The binder covers a patch on a DUF5666 domain-containing protein where a helix displays arginines beside hydrophobic side chains, and neighboring loops add polar and acidic groups. The starting design, an 80-residue minibinder, meets this surface with its first and third helices. All structures and binding outcomes described here come from computation, not measurement.

Target sequence: MFNRKGALLSLSLLLTAPLAVAHHSTANFDQTKEQTITGVVSYFAFTNPHSYIDLEATADPQSGKAEPYKVFAPGRVLLIRYDWLLPDLKAGDKVTITGAPDRKDPHFMYLKSITFASGKVWQRSQQIPE

Starting binder: SDDADSDAERRARYIRRMRILLQELLRRAQALPGRDDLVRQARNALSDTNRLAAGGGNDWIRPFTKRVDKLDTAIEEAEQ

This is the structural model for those sequences.
């Protein structure tokens, strides 16, 4: 009989913390690839040097199971430059996001486009970021 | 998507949104003890939007965006 430890929950938390720090750099994302997810926004940080969207989403609508994703975006000044303030994001909004997956964990992404429940689309200019 | 907006219309939206952000940054800088340098930078950038709104052309947008981005980051760092 193998002993089981409760340390697994602590290790899971520690593993997520280092990935959050690494997402200050766009080099972690494979900008040559695209991944599309659909889900519900849980939080939108409109901040510098990067904004981000937390959401419960799925890449496979057949599964029906949502997972937590974090989608990084340009900082708020660049978002203003590229007309982001239309439309606004808030918790509860249903969205479809296409972005570049992180090279190690595709639950982290860098935003390329977002489609809102209204059908409006925002696309990141290929000239972003500086 | 209504991508047929003129350069002048896009410029006006950019200036309006930058003024809103700069007014917020000015208020935040004024709350920081000993950071009159950040207050001055926010006031000067906000004043420059008046001059830039009166002019034509778009060559100033990229350097002005970089300037405001650096100011925003500096204020956030000073608030930590």
């Amino acid at each position: 009989m193998f002993n089981r430890k409760g340390a697994l929950l602590s290790l899971s938390l520690l593993l997520t913390a280092p990935l959050a720090v690494a997402h200050h750099s766009t080099a972690n994302f494979d900008q040559t690839k695209e991944q599309t997810i659909t889900g519900v926004v849980s939080y939108f940080a409109f901040t510098n040097p990067h904004s981000y969207i937390d959401l419960e989403a799925t890449a496979d609508p057949q599964s029906g199971k949502a997972e937590p994703y974090k989608v990084f975006a340009p900082g708020r000044v660049l978002l203003i430059r590229y007309d982001w303030l239309l439309p606004d994001l808030k918790a509860g909004d249903k969205v479809t996001i296409t972005g570049a997956p992180d090279r190690k964990d595709p639950h982290f992404m860098y935003l390329k486009s977002i489609t809102f429940a209204s059908g409006k689309v925002w696309q990141r200019s290929q000239q972003i970021p500086e | 998507s209504d991508d047929a907006d003129s350069d002048a219309e896009r410029r006006a939206r950019y200036i309006r949104r930058m003024r809103i952000l700069l007014q917020e940054l000015l208020r935040r800088a004024q709350a920081l003890p000993g950071r009159d340098d950040l207050v001055r930078q926010a006031r000067n950038a906000l004043s420059d939007t008046n001059r830039l709104a009166a002019g034509g052309g778009n060559d100033w947008i990229r350097p002005f965006t970089k300037r405001v981005d650096k100011l925003d980051t500096a204020i956030e760092e000073a608030e930590q």

The target helix presents R76, V77, I80 and R81, while the loops contribute N48, D83, L85 and the stretch from I128 to E130. Each round makes swaps in the binder and is judged against the template, the best design up to that point.

## Round 1: Y14D

Y14D is predicted to be strongly deleterious. In the template, Y14 on binder helix 1 lies against target R81; after the swap, the binder has no reliable placement. Although aspartate can pair with arginine, it cannot offer the broad face of an aromatic ring, which is probably what counts here. The template keeps Y14.

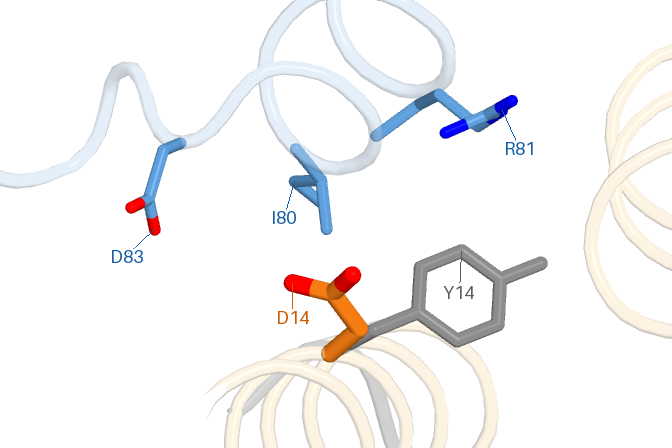
Y14D overlaid on the template's pose near target I80, R81 and D83, with the old side chain in gray, the new one in orange and target residues in blue. Dashes in these pictures mark polar contacts in a single prediction; the description keeps to bonds found in a majority of the models.

## Round 2: I61Q/D69A

The pair I61Q/D69A is also predicted to be strongly deleterious, and is discarded. Both positions lie on binder helix 3, where I61 rests on target R81, and D69 hydrogen-bonds to target N48 and touches V77. The variant cannot be docked with confidence. Losing hydrophobic packing at 61 or polar bonding at 69 could each be responsible.

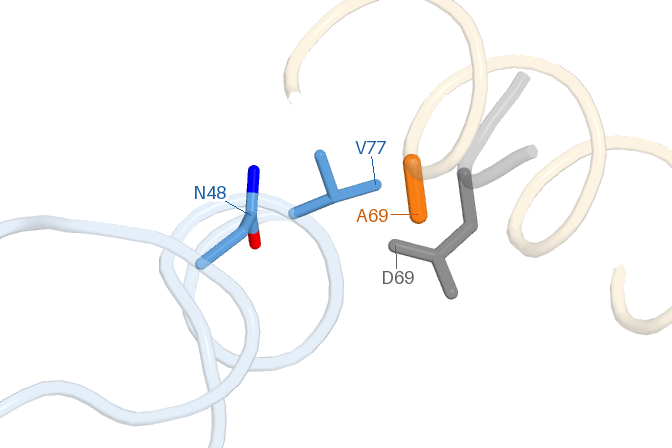
D69A beside target N48 and V77.

## Round 3: R17E/L21R

For R17E/L21R, the predicted effect is severely deleterious. On binder helix 1, R17 forms a salt bridge with target D83 and lies along I80, L85 and L86, while binder L21 also covers target I80. No dependable pose survives the swaps. Placing an acid near D83 and a charge against I80 are both plausible causes, and neither swap is kept.

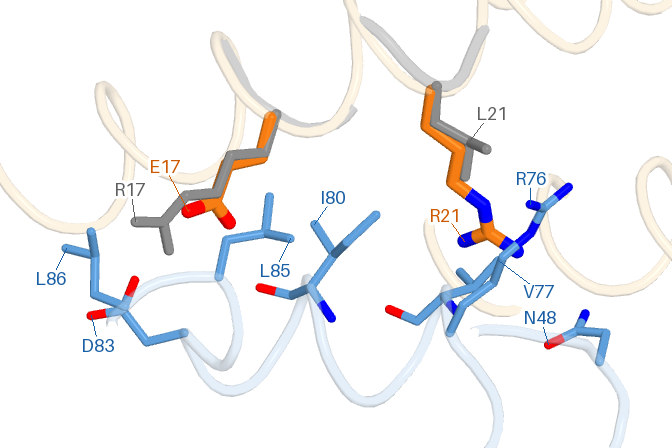
R17E/L21R overlaid on the template's pose, with target residues including R76, I80, D83 and L85.

## Round 4: T65D

T65D is predicted to be deleterious, so the template stands. Binder T65, on helix 3, sits against target R81, whereas the aspartate variant has an uncertain placement. As at position 14, an acid near this arginine does not help, suggesting that these positions serve mainly to pack around its long side chain.

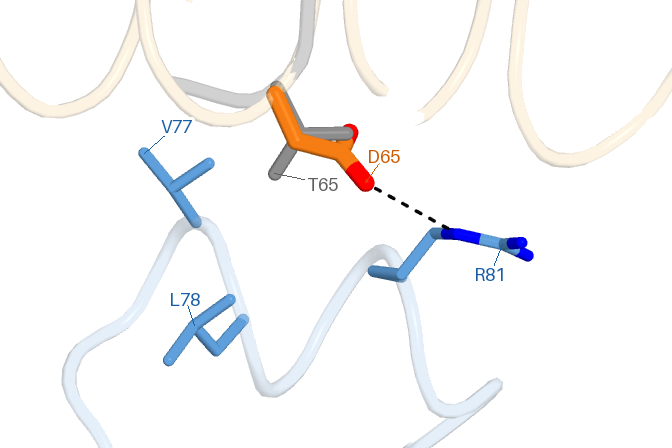
T65D with target V77, L78 and R81.

## Round 5: I61E/D72G

Together, I61E/D72G are predicted to be strongly deleterious and are dropped. Binder I61 normally contacts target R81, and binder D72 forms a salt bridge with target R76 while fitting against N48 and V77. The variant finds no convincing pose. Glycine removes that side chain and tends to destabilize helices, but its effect cannot be separated from the new charge at 61.

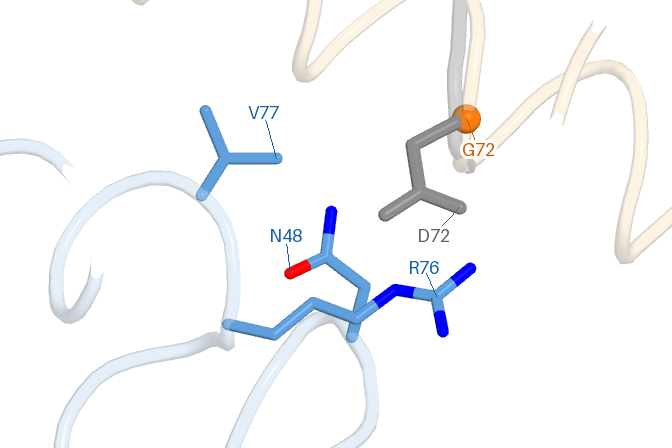
D72G overlaid on the template's pose near target N48, R76 and V77.

## Round 6: V68H

The single swap V68H is predicted to be highly deleterious. V68 on binder helix 3 meets target V77 in a hydrophobic contact, and with histidine the complex can no longer be modelled confidently. The larger, more polar ring probably fits poorly against the target's valine. V68 stays.

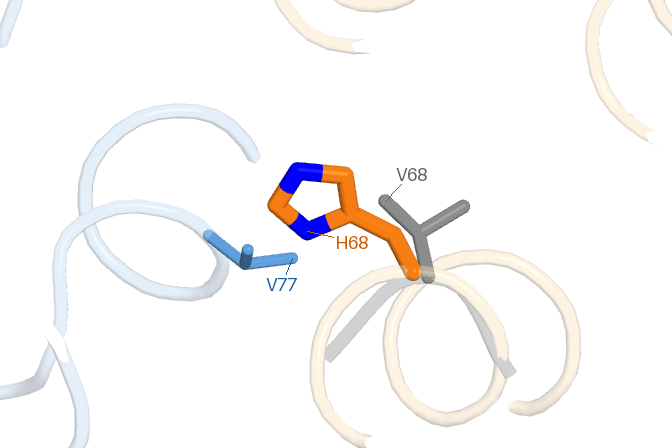
V68H overlaid on the template's pose beside target V77.

## Round 7: R17Q

R17Q is predicted to be beneficial and enters the template. Binder Q17 still lies on target I80 but gives up the arginine's salt bridge to D83 and its packing with L85 and L86. Binder T73 also loses its hydrogen bond to target N48. These losses do not explain the improvement, though they suggest that round 3 suffered from something other than losing the arginine.

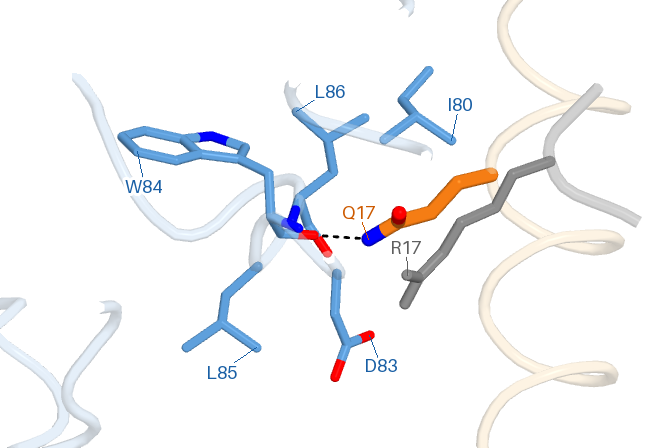
R17Q with target I80, D83, W84, L85 and L86.

## Round 8: R13S/T73Q

Against the new template, R13S/T73Q is predicted to be strongly deleterious. R13 on binder helix 1 makes a salt bridge with target D83, whereas serine only grazes D83 and L85. Binder position 73 hardly reaches target N48 before or after, and binder D72 stops packing against N48. The lost salt bridge is a likely cause, although the pair does not isolate it. Neither swap carries forward.

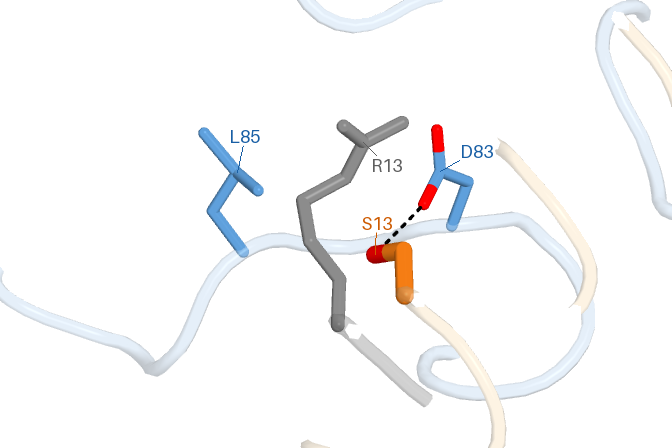
R13S near target D83 and L85.

## Round 9: D72S/E76R

D72S/E76R is predicted to be severely deleterious, leaving the template unchanged. Binder D72 bonds to target N48 and R76 and touches V77, while binder E76, a turn further along helix 3, just brushes N48. The variant has no trustworthy pose. Exchanging these acids for a serine and an arginine plausibly turns attraction to the target's R76 into repulsion.

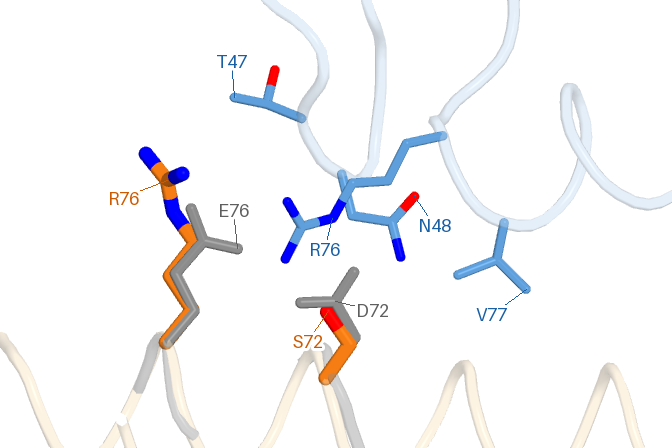
D72S/E76R overlaid on the template's pose with target T47, N48, R76 and V77.

## Round 10: E24Q/D69G

The prediction for E24Q/D69G is deleterious, and the pair is set aside. E24 on binder helix 1 forms a salt bridge with target R76, but Q24 makes no lasting contact. Binder G69 keeps only a faint touch on target N48 and V77, where aspartate hydrogen-bonded and packed. Binder E76 picks up a salt bridge to target R76, apparently without making up for the losses.

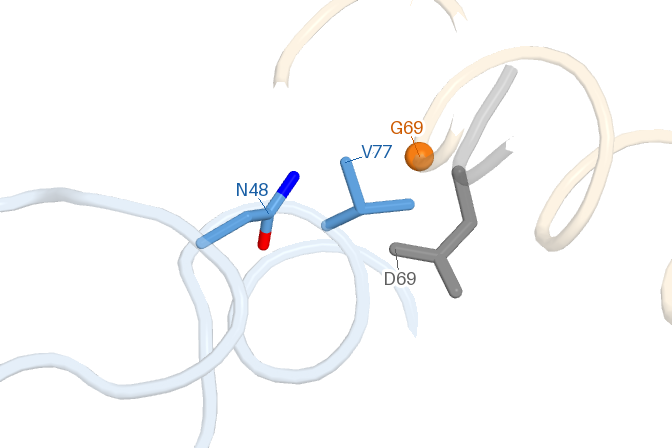
D69G next to target N48 and V77.

## Round 11: E24L

On its own, E24L is predicted to be deleterious. Leucine loses the salt bridge to target R76 and finds no stable partner. Elsewhere, binder L21 leaves target R76 and binder E76 pairs with it, while target N48 loses its hydrogen bond from binder D72 and gains bonds from D69 and T73. The acid at 24 seems to matter despite this rearrangement, and it remains in the template.

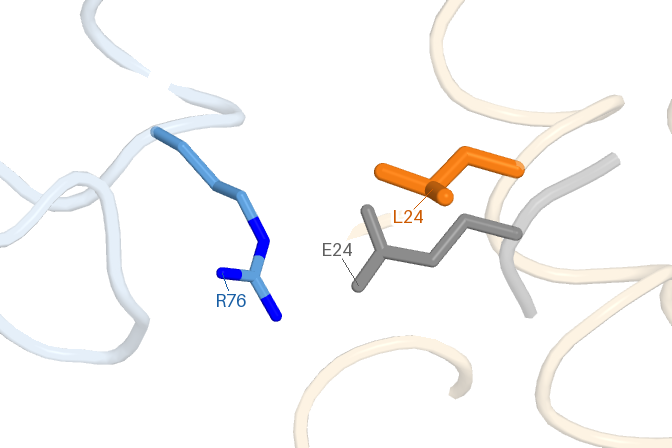
E24L beside target R76.

## Round 12: D2N/D69N

D2N/D69N is predicted to be beneficial, and both swaps join the template. Binder position 2 lies in a loop with no persistent target contact in either form. Binder N69, like the aspartate, hydrogen-bonds to target N48 and rests on V77, so the contacts leave the gain unexplained. Asparagine does preserve the shape and polarity that alanine and glycine lack, but neither swap can be credited alone.

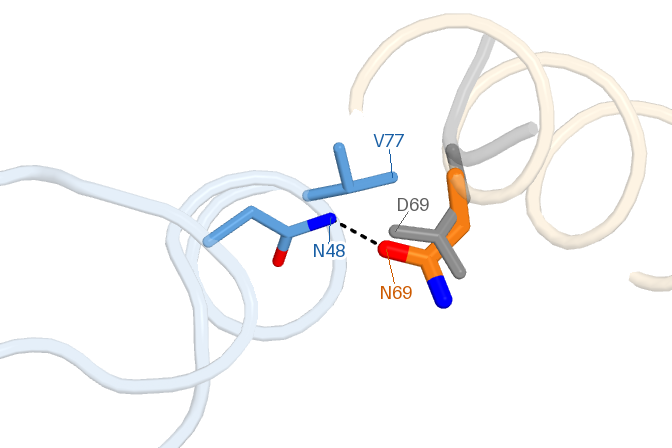
D69N with target N48 and V77.

## Round 13: D72A

A strongly deleterious effect is predicted for D72A. Alanine cannot form the aspartate's salt bridge with target R76, and close packing against target N48 and V77 fades to a light touch. Unlike rounds 5 and 9, this round isolates position 72, implying that its charge, its reach or both are important. The template retains D72.

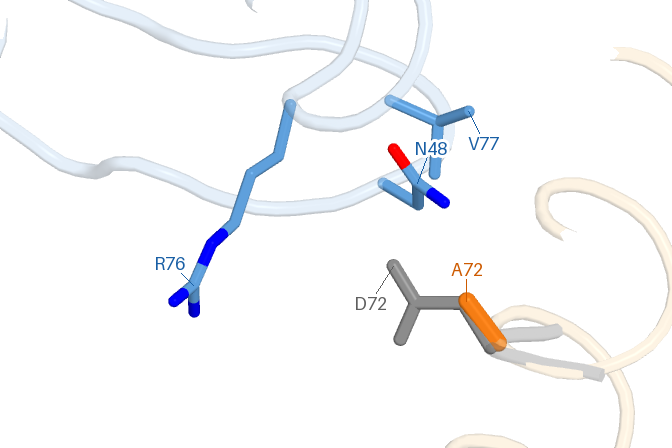
D72A among target N48, R76 and V77.

## Round 14: R10K

R10K is predicted to be neutral and is not adopted. R10 on binder helix 1 only skims target D83 and Q127; lysine does the same and also brushes I128. At such a loose contact, one long, positive side chain appears to serve as well as another.

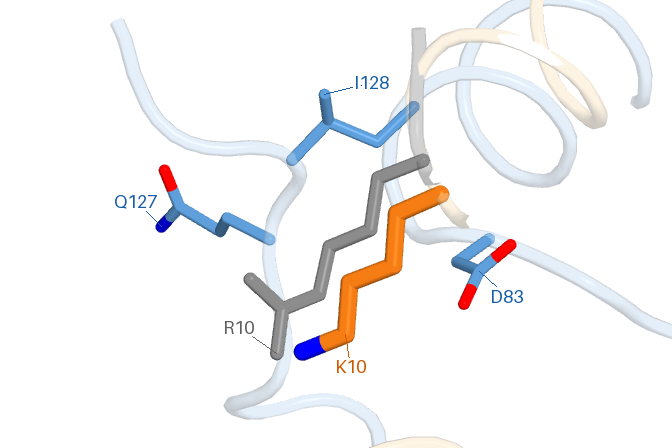
R10K near target D83, Q127 and I128.

## Round 15: R28Y/I61T

The combination R28Y/I61T is predicted to be deleterious. On binder helix 1, Y28 removes a positive charge close to target R76 but makes no consistent contact. Binder T61 still touches target R81 and hydrogen-bonds to it, yet loses the isoleucine's contact with I128. The binder shifts: its R13 settles onto target L85, its Y14 leaves target I80, and its E24 loses the salt bridge to target R76. That disruption may outweigh any relief of repulsion, and neither swap is kept.

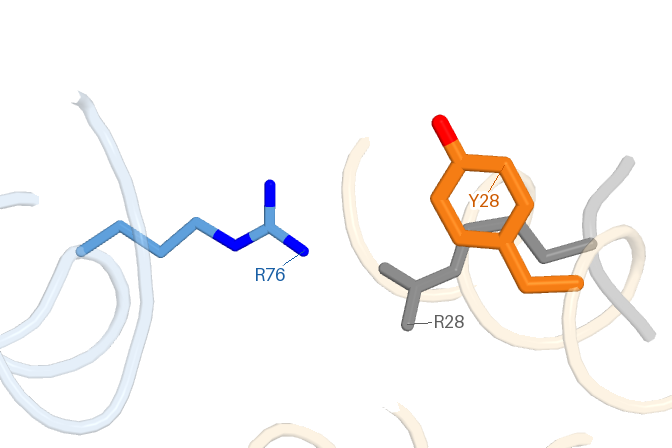
R28Y beside target R76.

## Round 16: W60R/E76N

W60R/E76N is predicted to be beneficial and becomes the template. Neither old side chain holds a steady contact. Binder R60, in the loop before helix 3, now just reaches target E130, and binder N76 lightly touches target N48. Attraction between the new arginine and E130 might contribute, but these contacts are too slight to explain the gain or assign it to either swap.

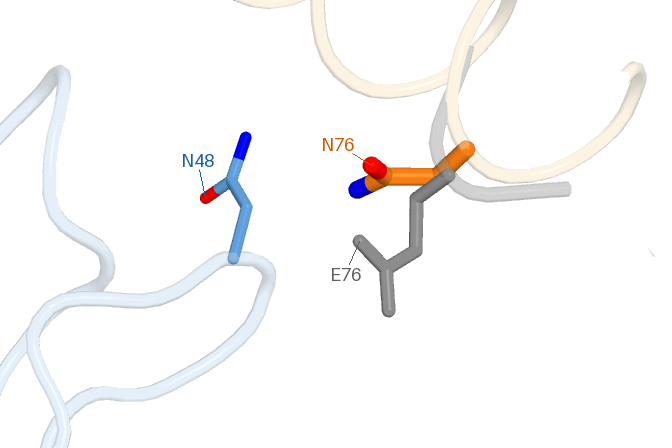
E76N next to target N48.

## Round 17: R10K/R62S

R10K/R62S is predicted to be neutral, so the template stays. Binder R10 now lies against target D83, and lysine keeps that contact while adding I128. On binder helix 3, S62 preserves the arginine's backbone hydrogen bond to target E130 and adds hydrogen bonds to R81 and E130. Meanwhile, binder L21 comes away from target I80, which may offset the gains.

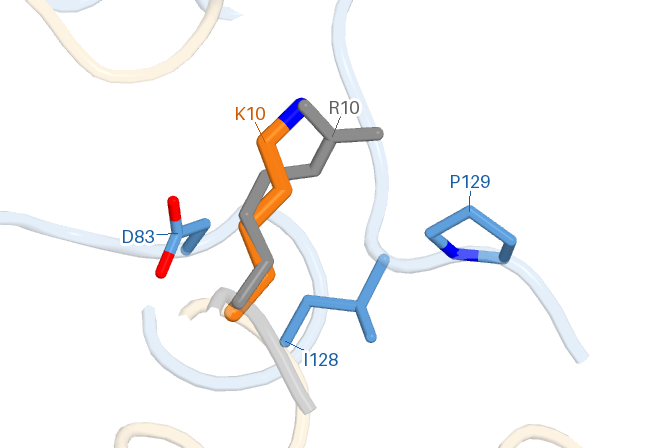
R10K with target D83, I128 and P129.

## The resulting design

The best design overall is the template from round 16. It carries D2N/R17Q/W60R/D69N/E76N, a set predicted to be strongly beneficial relative to the start, and its interface is modelled with confidence.

Final binder: SNDADSDAERRARYIRQMRILLQELLRRAQALPGRDDLVRQARNALSDTNRLAAGGGNDRIRPFTKRVNKLDTAINEAEQ

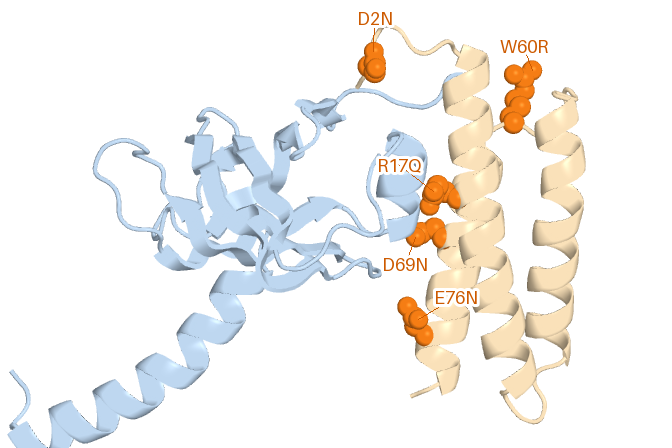
The final complex, with the target in pale blue, the binder in pale orange and side chains that differ from the start as orange spheres.

## What this target wants

The predictions favor a binder that covers the target helix with uncharged side chains. Aromatic Y14, hydrophobic I61 and compact T65 surround target R81, while small, nonpolar V68 meets target V77. Binder Q17, M18 and L21 cover target I80, with glutamine preferred over arginine at 17.

Around this center, the predictions favor matched polar groups: acids at binder 72 and 24 for target R76, with D72 especially sensitive, and probably arginine at 13 for target D83. Binder position 69 appears to suit a short hydrogen-bonding side chain, such as asparagine, facing target N48. The edges look more permissive, tolerating lysine at 10 and serine at 62.

The changes to avoid, by these predictions, are aspartate at binder 14 or 65, a bulky polar ring at 68, and removal of the acid at 24 or 72. Polar replacements at 61, arginine at 21 and very small residues at 69 also look risky, though each appears only alongside another swap.